Substitutions in a minibinder against a Microbispora DUF3224 protein

The starting design was an 87-residue helical minibinder set against a largely loop-covered face of the DUF3224 domain-containing protein from Microbispora. Every structure and binding outcome here was computed, not measured.

Target sequence: MKPFSIKAGSRFYNAPKMLNPEQTNPLPSGMILRNSIVSFRRTVPSFRTREIQRNSRRGRFPMGKTATGTMKWEPWQPQPYAVQDSGPVLSRGTVVNHYTGDLVATGALECLVLTEADGTSPFQGLERVTGSLDGRQGSFVFRLDGVVRPGTAEATLTVVPGSGTGDLKGLRGEARYTSGNVGPDGHAEFTFEYELD

Starting binder sequence: MVSIERLRALLRSIAWGNEISDDDIERIIRKARIYLDEHDVGDDDEILRLMISLVREVGEESGFSDESVERAIRSIRRFFEERRRRR

Predicted structure:
Amino acid sequence: MKPFSIKAGSRFYNAPKMLNPEQTNPLPSGMILRNSIVSFRRTVPSFRTREIQRNSRRGRFPMGKTATGTMKWEPWQPQPYAVQDSGPVLSRGTVVNHYTGDLVATGALECLVLTEADGTSPFQGLERVTGSLDGRQGSFVFRLDGVVRPGTAEATLTVVPGSGTGDLKGLRGEARYTSGNVGPDGHAEFTFEYELD
Amino acid sequence: MVSIERLRALLRSIAWGNEISDDDIERIIRKARIYLDEHDVGDDDEILRLMISLVREVGEESGFSDESVERAIRSIRRFFEERRRRR
Repeated sequence: MKPFSIKAGSRFYNAPKMLNPEQTNPLPSGMILRNSIVSFRRTVPSFRTREIQRNSRRGRFPMGKTATGTMKWEPWQPQPYAVQDSGPVLSRGTVVNHYTGDLVATGALECLVLTEADGTSPFQGLERVTGSLDGRQGSFVFRLDGVVRPGTAEATLTVVPGSGTGDLKGLRGEARYTSGNVGPDGHAEFTFEYELD
Repeated sequence: MVSIERLRALLRSIAWGNEISDDDIERIIRKARIYLDEHDVGDDDEILRLMISLVREVGEESGFSDESVERAIRSIRRFFEERRRRR
């Protein structure tokens, strides 16, 4: 009766539902988040450096590192597929992202997006990010879960374990980004909490 | 017939990462609704032609690049191609 359950280190996908940020109003639309540097540490207070690796990573004990910056995306072409007579529009896309700040990199994202008439658009994807993180050159893969709405966007990004290359080998971490401007000149502010093995 | 709400969802799916604003989308939808109220259209090919025409018109009014307009049009064509495949 019970279908197979694969416990891959986590008993289930305990990540928050990708399509449901905790807030019904994730970003007040009247709030202008026009800040080149936002202290995202305040916006992710539950992001803690709980895992202290005392005996295998000497000198890296106190805490993970925090990287902040801005991400912008290039124009891209959604490709609708599996079109039904009614319901939201399902699309896939290839998106090129440009990170600046503590992460100076280009991201190659493949995503799936589901768009309602009101504009609510949950999405998921895998993004290979190539560049420099706090001066360390390499690449890694983010797994993205997020939602875009008219005027706002937010996502949680998790480094796929083992995906780091070059000076980023052993990279682990989680990032979040938010945007209060998703139009043609839009951008997202991100905070990336990470560790290196 | 493709409903106005489906056309709105389609346009919003195209807008992510492109020049098309929510205001542009609603202008396109308003023009489409007026046309469809006046002409009683139900043919997918006619709706496709209408949507292409409106994206070009609003794109010119809003100063969109040719590339952005053509990108949107390709996504709209793809939607109707996939819809036809279900028949």

The binder's helix 1 lay across target residues Gln84 to Gly87 and Thr115 to Gly119. In the following loop, binder Trp16 reached among target Trp76, Ser121, Val148 and Pro150, while helix 4 followed the long target loop from Pro75 to Asp85. Each step altered the incumbent, meaning the best binder so far, and was judged against it.

1. Arg8Leu changed a helix 1 residue touching target Ala117, and Arg78Tyr a helix 4 residue resting on target Pro80, near the like-charged Arg92. The pair was predicted to be tolerated, without gain, and was not kept. Leu8 still met Ala117, and Tyr78 met target Gln79 in a shifted pose. Charge repulsion at position 78 was apparently no great burden.

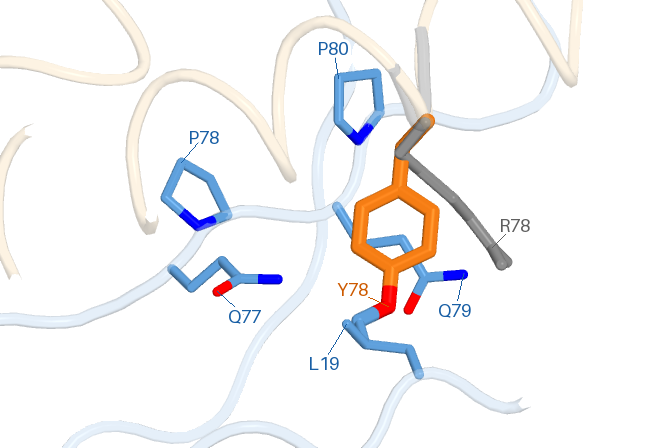
Arg78Tyr near target Gln79 and Pro80, the old binder overlaid on the new pose, with the old side chain gray, the new one orange and target residues blue. Dashes in these pictures mark polar contacts in a single prediction; the description keeps to bonds found in a majority of the models.

2. Arg12Ile removed hydrogen bonds to the target backbone at Ala117 and Asp118, while Asp22Tyr changed a helix 2 contact with target Pro150. Both together were predicted to be tolerated, and the incumbent stayed. Ile12 lay against target Thr115 and Gly119, and Tyr22 against Met18 and Pro150, so nonpolar contact may have offset the lost bonds.

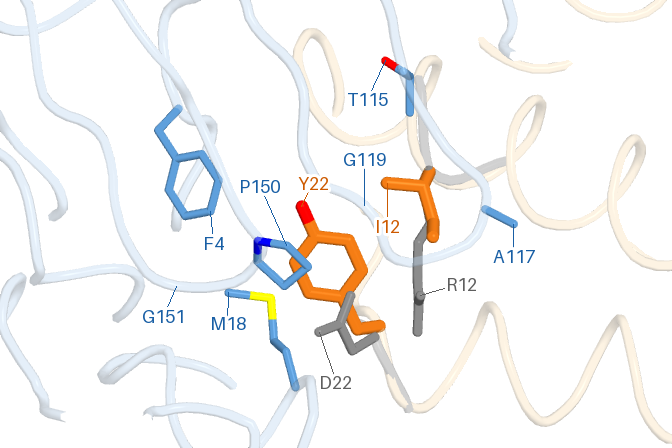
Arg12Ile and Asp22Tyr with target Met18, Thr115, Gly119 and Pro150.

3. Arg6Phe and Arg12Thr replaced two helix 1 arginines that bonded to the target backbone, the first at Gln84 and Gly87, the second at Ala117 and Asp118. This was predicted to be severely damaging. The binder could not be placed reliably, leaving no contacts to interpret, though losing both polar anchors at once was a plausible cause.

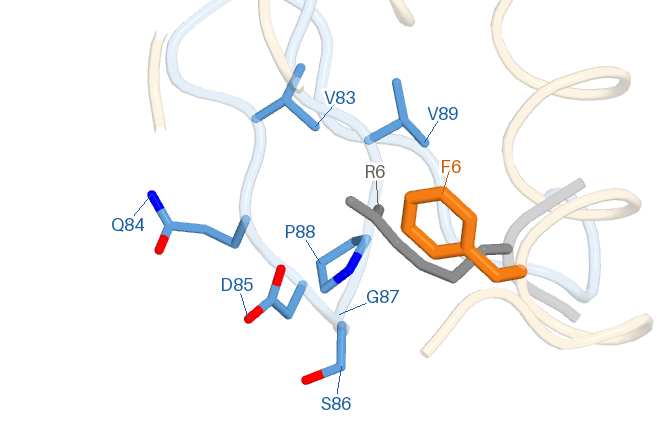
Arg6Phe, overlaid on the earlier pose, beside target Val83 to Val89.

4. In helix 4, Ser75Trp replaced a serine bonded to the backbone of target Pro78, and Arg86Trp an arginine touching target Gln84. The combination was predicted to be highly damaging. No trustworthy pose emerged. A serine so close to the target backbone may have left no room for an indole, but neither tryptophan was tested alone.

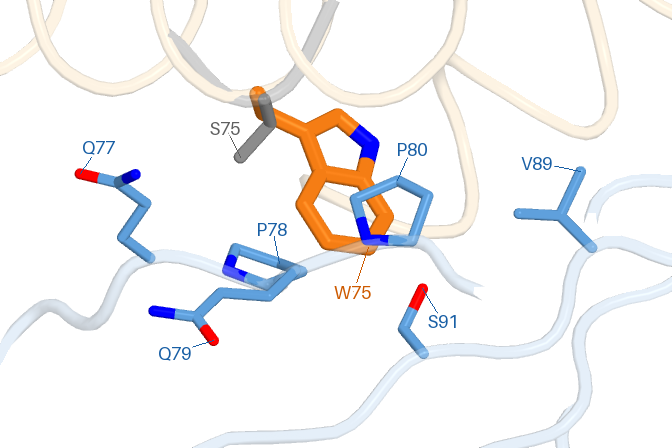
Ser75Trp, overlaid on the earlier pose, near target Gln77 to Pro80.

5. Arg6Phe, again removing the bonds to target Gln84 and Gly87, came with Ala9Gly, which deleted a methyl touching target Ala117. The predicted effect was severely damaging. Phe6 rested on target Asp85, and Gly9 only grazed Val89 and Thr115. A phenyl ring cannot hydrogen bond to backbone carbonyls, and glycine tends to loosen helices, so either could have been responsible.

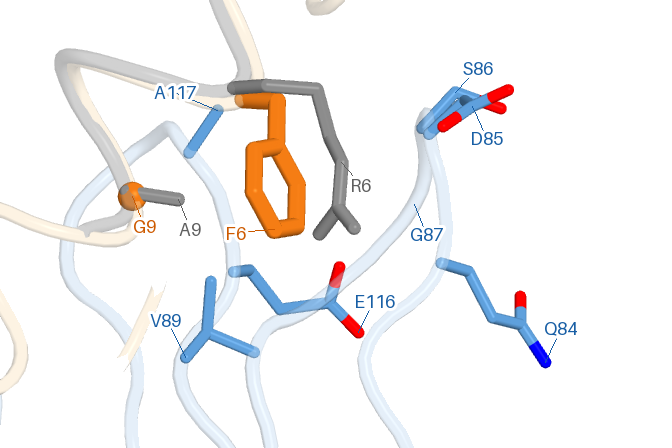
Arg6Phe and Ala9Gly with target Asp85, Gly87, Val89 and Ala117.

6. Phe79Leu shrank the side chain covering target Pro80 and Val83, and Arg86Ala truncated the one against Gln84. Together they were predicted to be strongly damaging. The binder shifted, with Leu79 keeping both partners and Ala86 scarcely reaching target Val83. Thinner coverage of the long target loop was a possible reason.

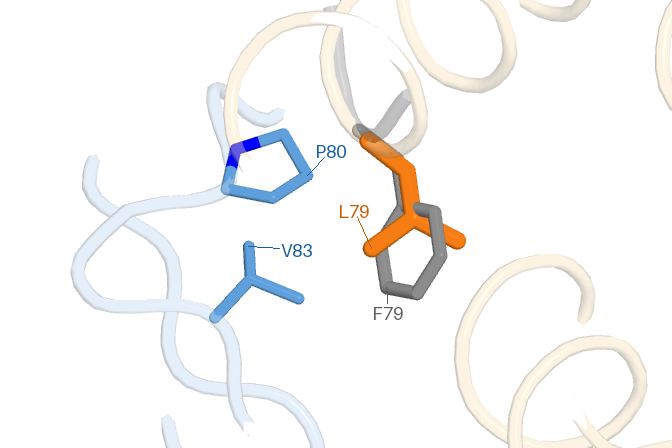
Phe79Leu against target Pro80 and Val83.

7. Gly17Tyr added a ring where the binder loop had only brushed target Trp73, Pro75 and Trp76, and Asp22Tyr returned beside target Pro150. This was predicted to be damaging. Tyr17 met target Trp76 and Pro78, and Tyr22 met Gly119 and Pro150, but binder Glu5, Arg8 and Ala9 lost target Ala117. Since Asp22Tyr had been tolerated in step 2, Tyr17 more likely displaced the binder.

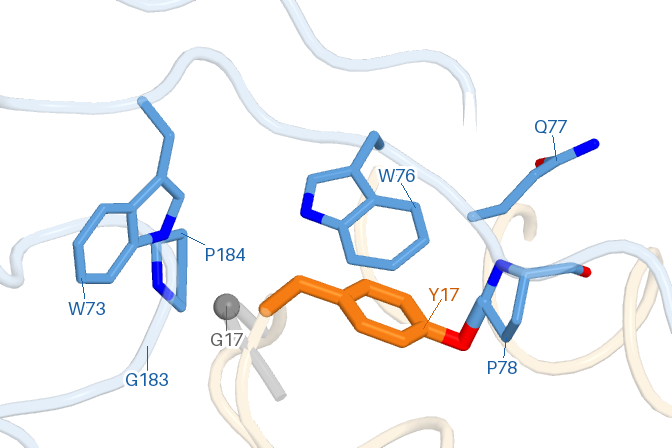
Gly17Tyr near target Trp73, Trp76 and Pro78.

8. Ala9Leu enlarged the residue on target Ala117, and Glu82Ile changed one lying against target Tyr81 and Val83. The pair was predicted to be severely damaging. Leu9 reached target Pro88, Val89, Thr115 and Glu116, and Ile82 added Pro80, yet binder Glu5 and Arg8 came away from Ala117. Despite its new neighbours, leucine may have wedged helix 1 out of position.

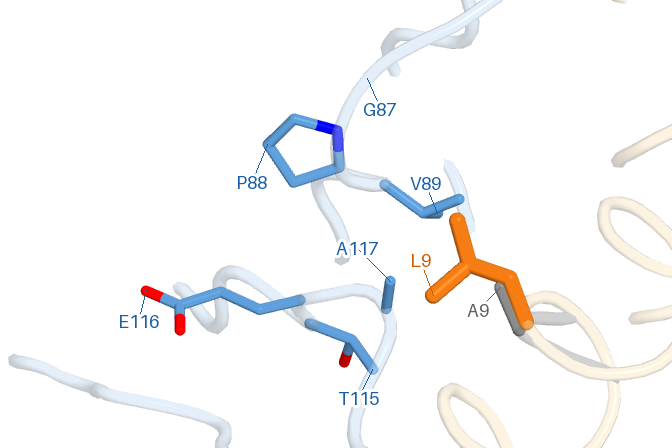
Ala9Leu among target Pro88, Val89, Thr115 and Glu116.

9. Arg8Ile and Arg86Lys replaced arginines touching target Ala117 and Gln84, respectively. They were predicted to be tolerated but did not displace the incumbent. Ile8 kept Ala117, and Lys86 moved to target Ala82. Position 8 seemed to need no charge, while lysine preserved the charge and much of the reach at 86.

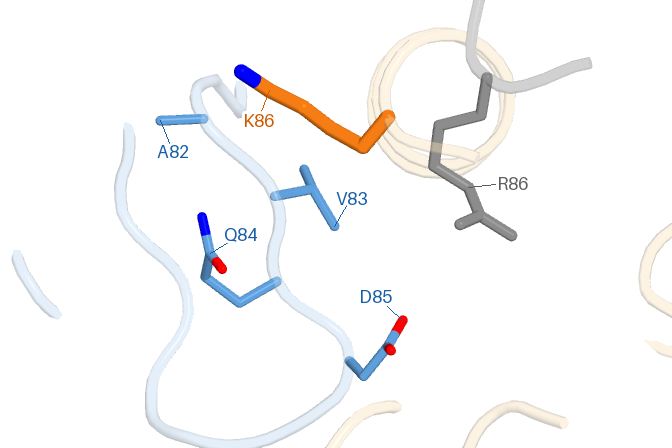
Arg86Lys beside target Ala82 to Asp85.

10. Glu19Asp shortened a loop residue on target Pro184, and Ser75Val removed the hydroxyl bonded to target Pro78. The change was predicted to be neutral and was not kept. Asp19 hardly reached Pro184, while Val75 nestled against target Gln77, Pro78 and Pro80. Compact nonpolar contact could apparently stand in for the hydrogen bond.

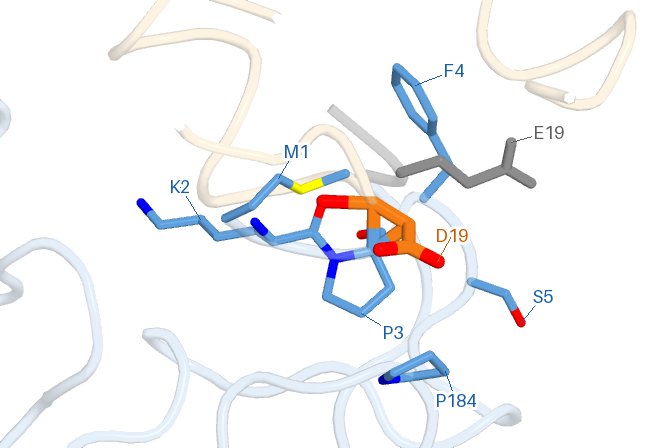
Glu19Asp with target Pro184 and Met1 to Ser5.

11. Asn18Trp replaced a loop residue bonded to the backbone of target Trp76, and Glu19Leu replaced its neighbour on target Pro184. The predicted result was damaging. Neither new side chain held a steady contact, and binder Glu5 and Arg71 lost target Ala117 and Pro75, respectively. These hydrophobic groups seemingly found nowhere to settle.

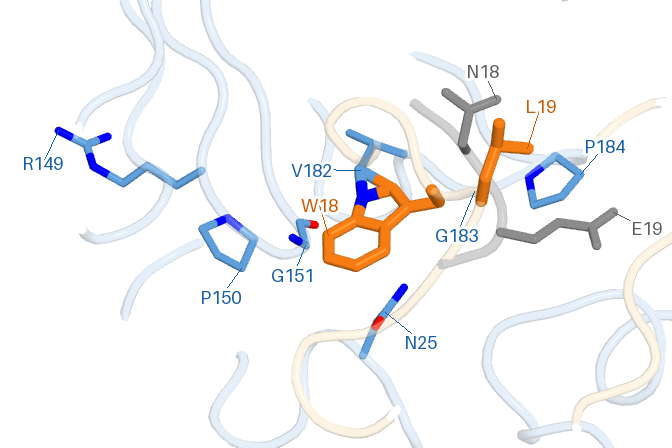
Asn18Trp and Glu19Leu with target Pro150, Val182 and Pro184.

12. Asn18Asp changed the amide bonded to target Trp76, alongside Glu82Val at target Tyr81 and Val83. This was predicted to be damaging. Asp18 only skimmed target Pro184, whereas Val82 kept its partners and added Ala82. The contacts did not settle the cause; a new charge in the loop and valine's poor helix propensity were both candidates.

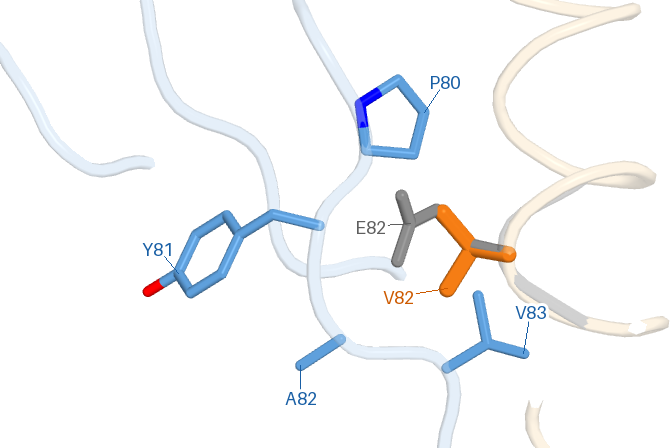
Glu82Val beside target Pro80 to Val83.

13. Trp16Ile replaced the large ring that touched target Trp76, Gly119 and Val148 to Pro150 and bonded to Ser121, while Asn18Ser shortened the residue bonded to Trp76. The pair was predicted to be advantageous and became the incumbent. Ile16 kept contact with Trp76 and Val148 and its backbone bond to Trp76, while Ser18 only brushed target Val182 to Pro184. As the binder shifted, its Gly17 and Arg71 gained backbone hydrogen bonds to target Trp73 and Gln77, respectively. A slimmer loop may have seated better, though neither substitution could be credited alone.

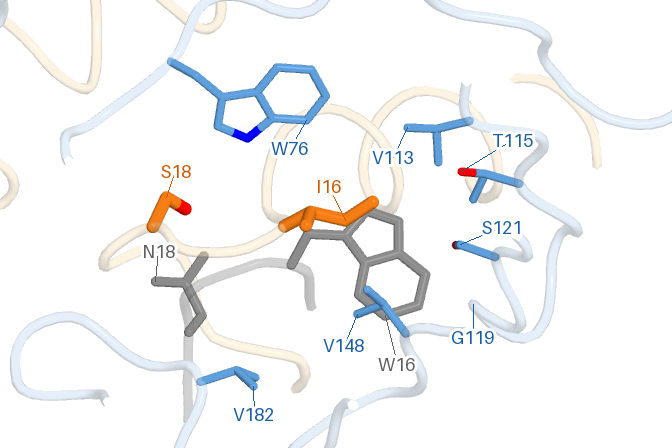
Trp16Ile and Asn18Ser with target Trp76, Ser121, Val148 and Val182.

14. Arg6Ser and Arg12Tyr replaced the new incumbent's arginines bonded to the target backbone, the first at Gln84, Asp85 and Gly87, the second at Ala117 and Asp118. This was predicted to be advantageous, and both were carried forward. Ser6 kept the Gly87 bond, and Tyr12 spread over target Ala117 to Gly119 and Pro150. Binder Ser3 gained a backbone-to-backbone bond with target Asp85, although Ile16 lost its bond to Trp76. Serine perhaps let helix 1 approach the loop while tyrosine supplied broad contact, but their shares were not separated.

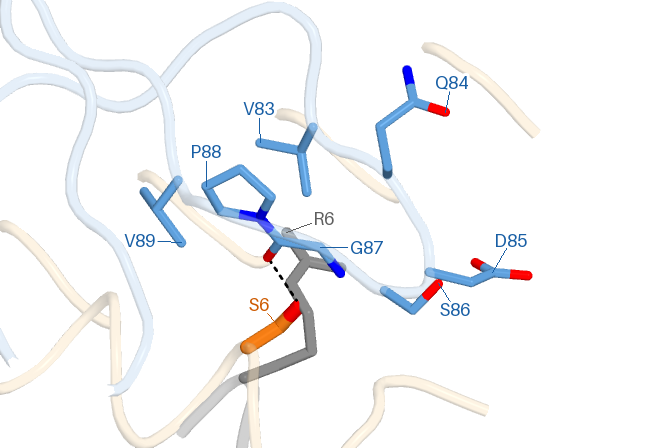
Arg6Ser beside target Asp85, Ser86 and Gly87.

15. Glu5Asp shortened a residue on target Ala117, and Arg74Lys changed one hydrogen bonded to target Gln77. They were predicted to be tolerated, leaving the incumbent in place. Both contacts survived, but Lys74 made no hydrogen bond, suggesting that this bond contributed little.

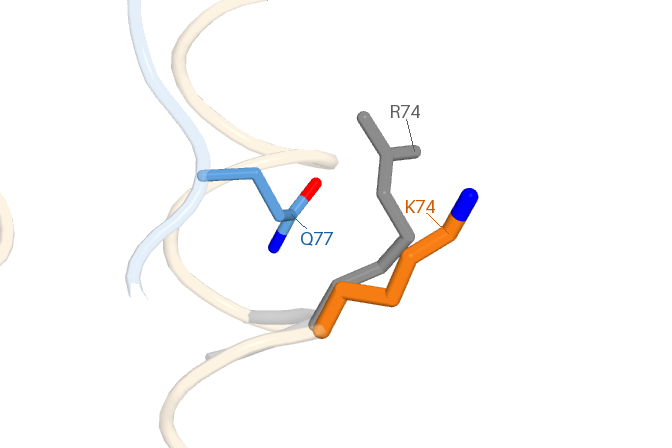
Arg74Lys next to target Gln77.

16. Arg74Lys, at target Gln77, was paired with Arg83Lys, where arginine touched target Val83 and formed a salt bridge with Asp85. The predicted effect was neutral, so neither was kept. Lys74 still met Gln77, and Lys83 retained both Val83 and the salt bridge, so either cation seemed to serve.

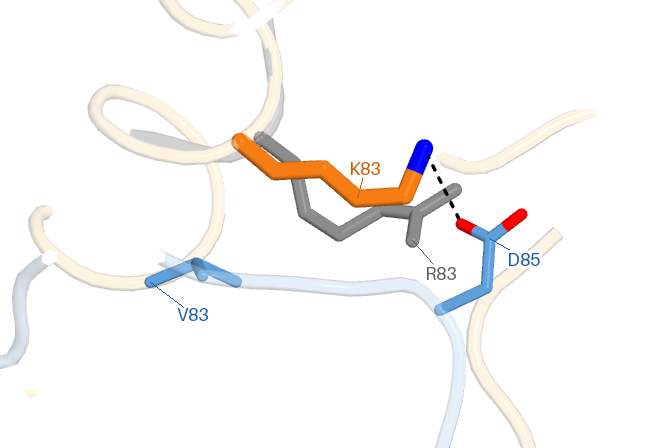
Arg83Lys with target Val83 and Asp85.

17. Glu5Asp, at target Ala117, came with Ser75Thr, where serine now bonded to target Gln77 and the Pro78 backbone. The pair was predicted to be tolerated, with no gain on the incumbent. Asp5 kept its contact, and Thr75 kept both bonds while reaching target Pro80. There was apparently room for an extra methyl.

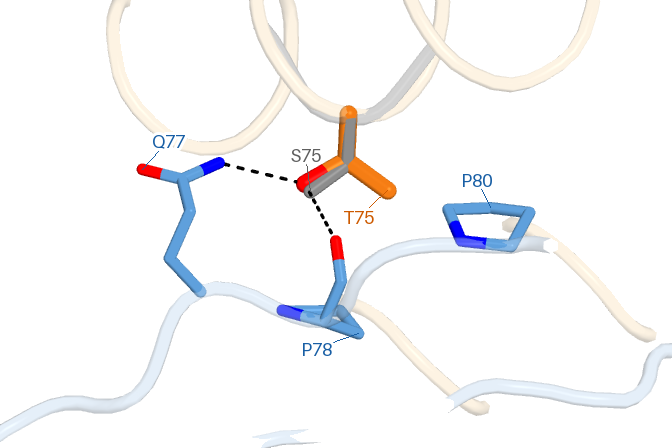
Ser75Thr among target Gln77, Pro78 and Pro80.

The best design overall came from step 14 and carried Arg6Ser, Arg12Tyr, Trp16Ile and Asn18Ser. Its predicted binding was far better than the starting design's, with a confidently modelled interface.

Final binder sequence: MVSIESLRALLYSIAIGSEISDDDIERIIRKARIYLDEHDVGDDDEILRLMISLVREVGEESGFSDESVERAIRSIRRFFEERRRRR

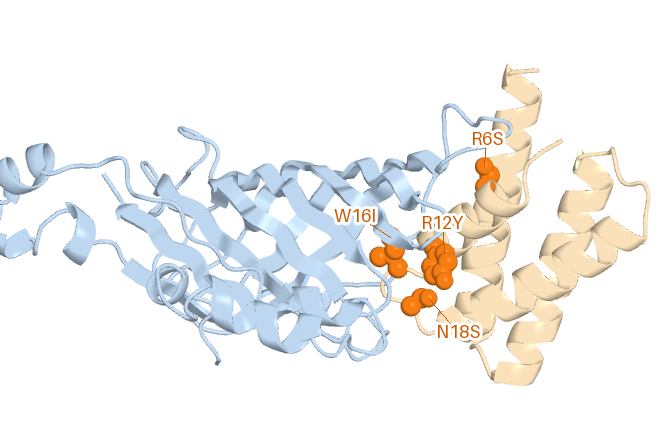
The final complex, with the target pale blue, the binder pale orange and the substituted side chains as orange spheres.

The predictions favored a binder that fitted closely against this target's loop backbones. In helix 1, that meant a small hydrogen-bonding residue at 6 facing target Gly87, paired with tyrosine at 12 over Ala117 to Gly119, and alanine retained at 9. In the binder loop, they favored isoleucine at 16 against target Trp76 and Val148, with glycine at 17 and serine at 18. Helix 4 did best with a compact residue at 75, phenylalanine at 79 over target Pro80 and Val83, glutamate at 82, and long cations at 83 and 86. Positions 5, 8, 22, 74 and 78 accepted the alternatives tried.

The predictions disfavored designs with aromatic bulk at binder positions 6, 17, 18 or 75, glycine or leucine at 9, beta-branched residues at 82, or trimming of 79 and 86 together. Because every substitution came with a partner, these preferences for single positions remained inferences.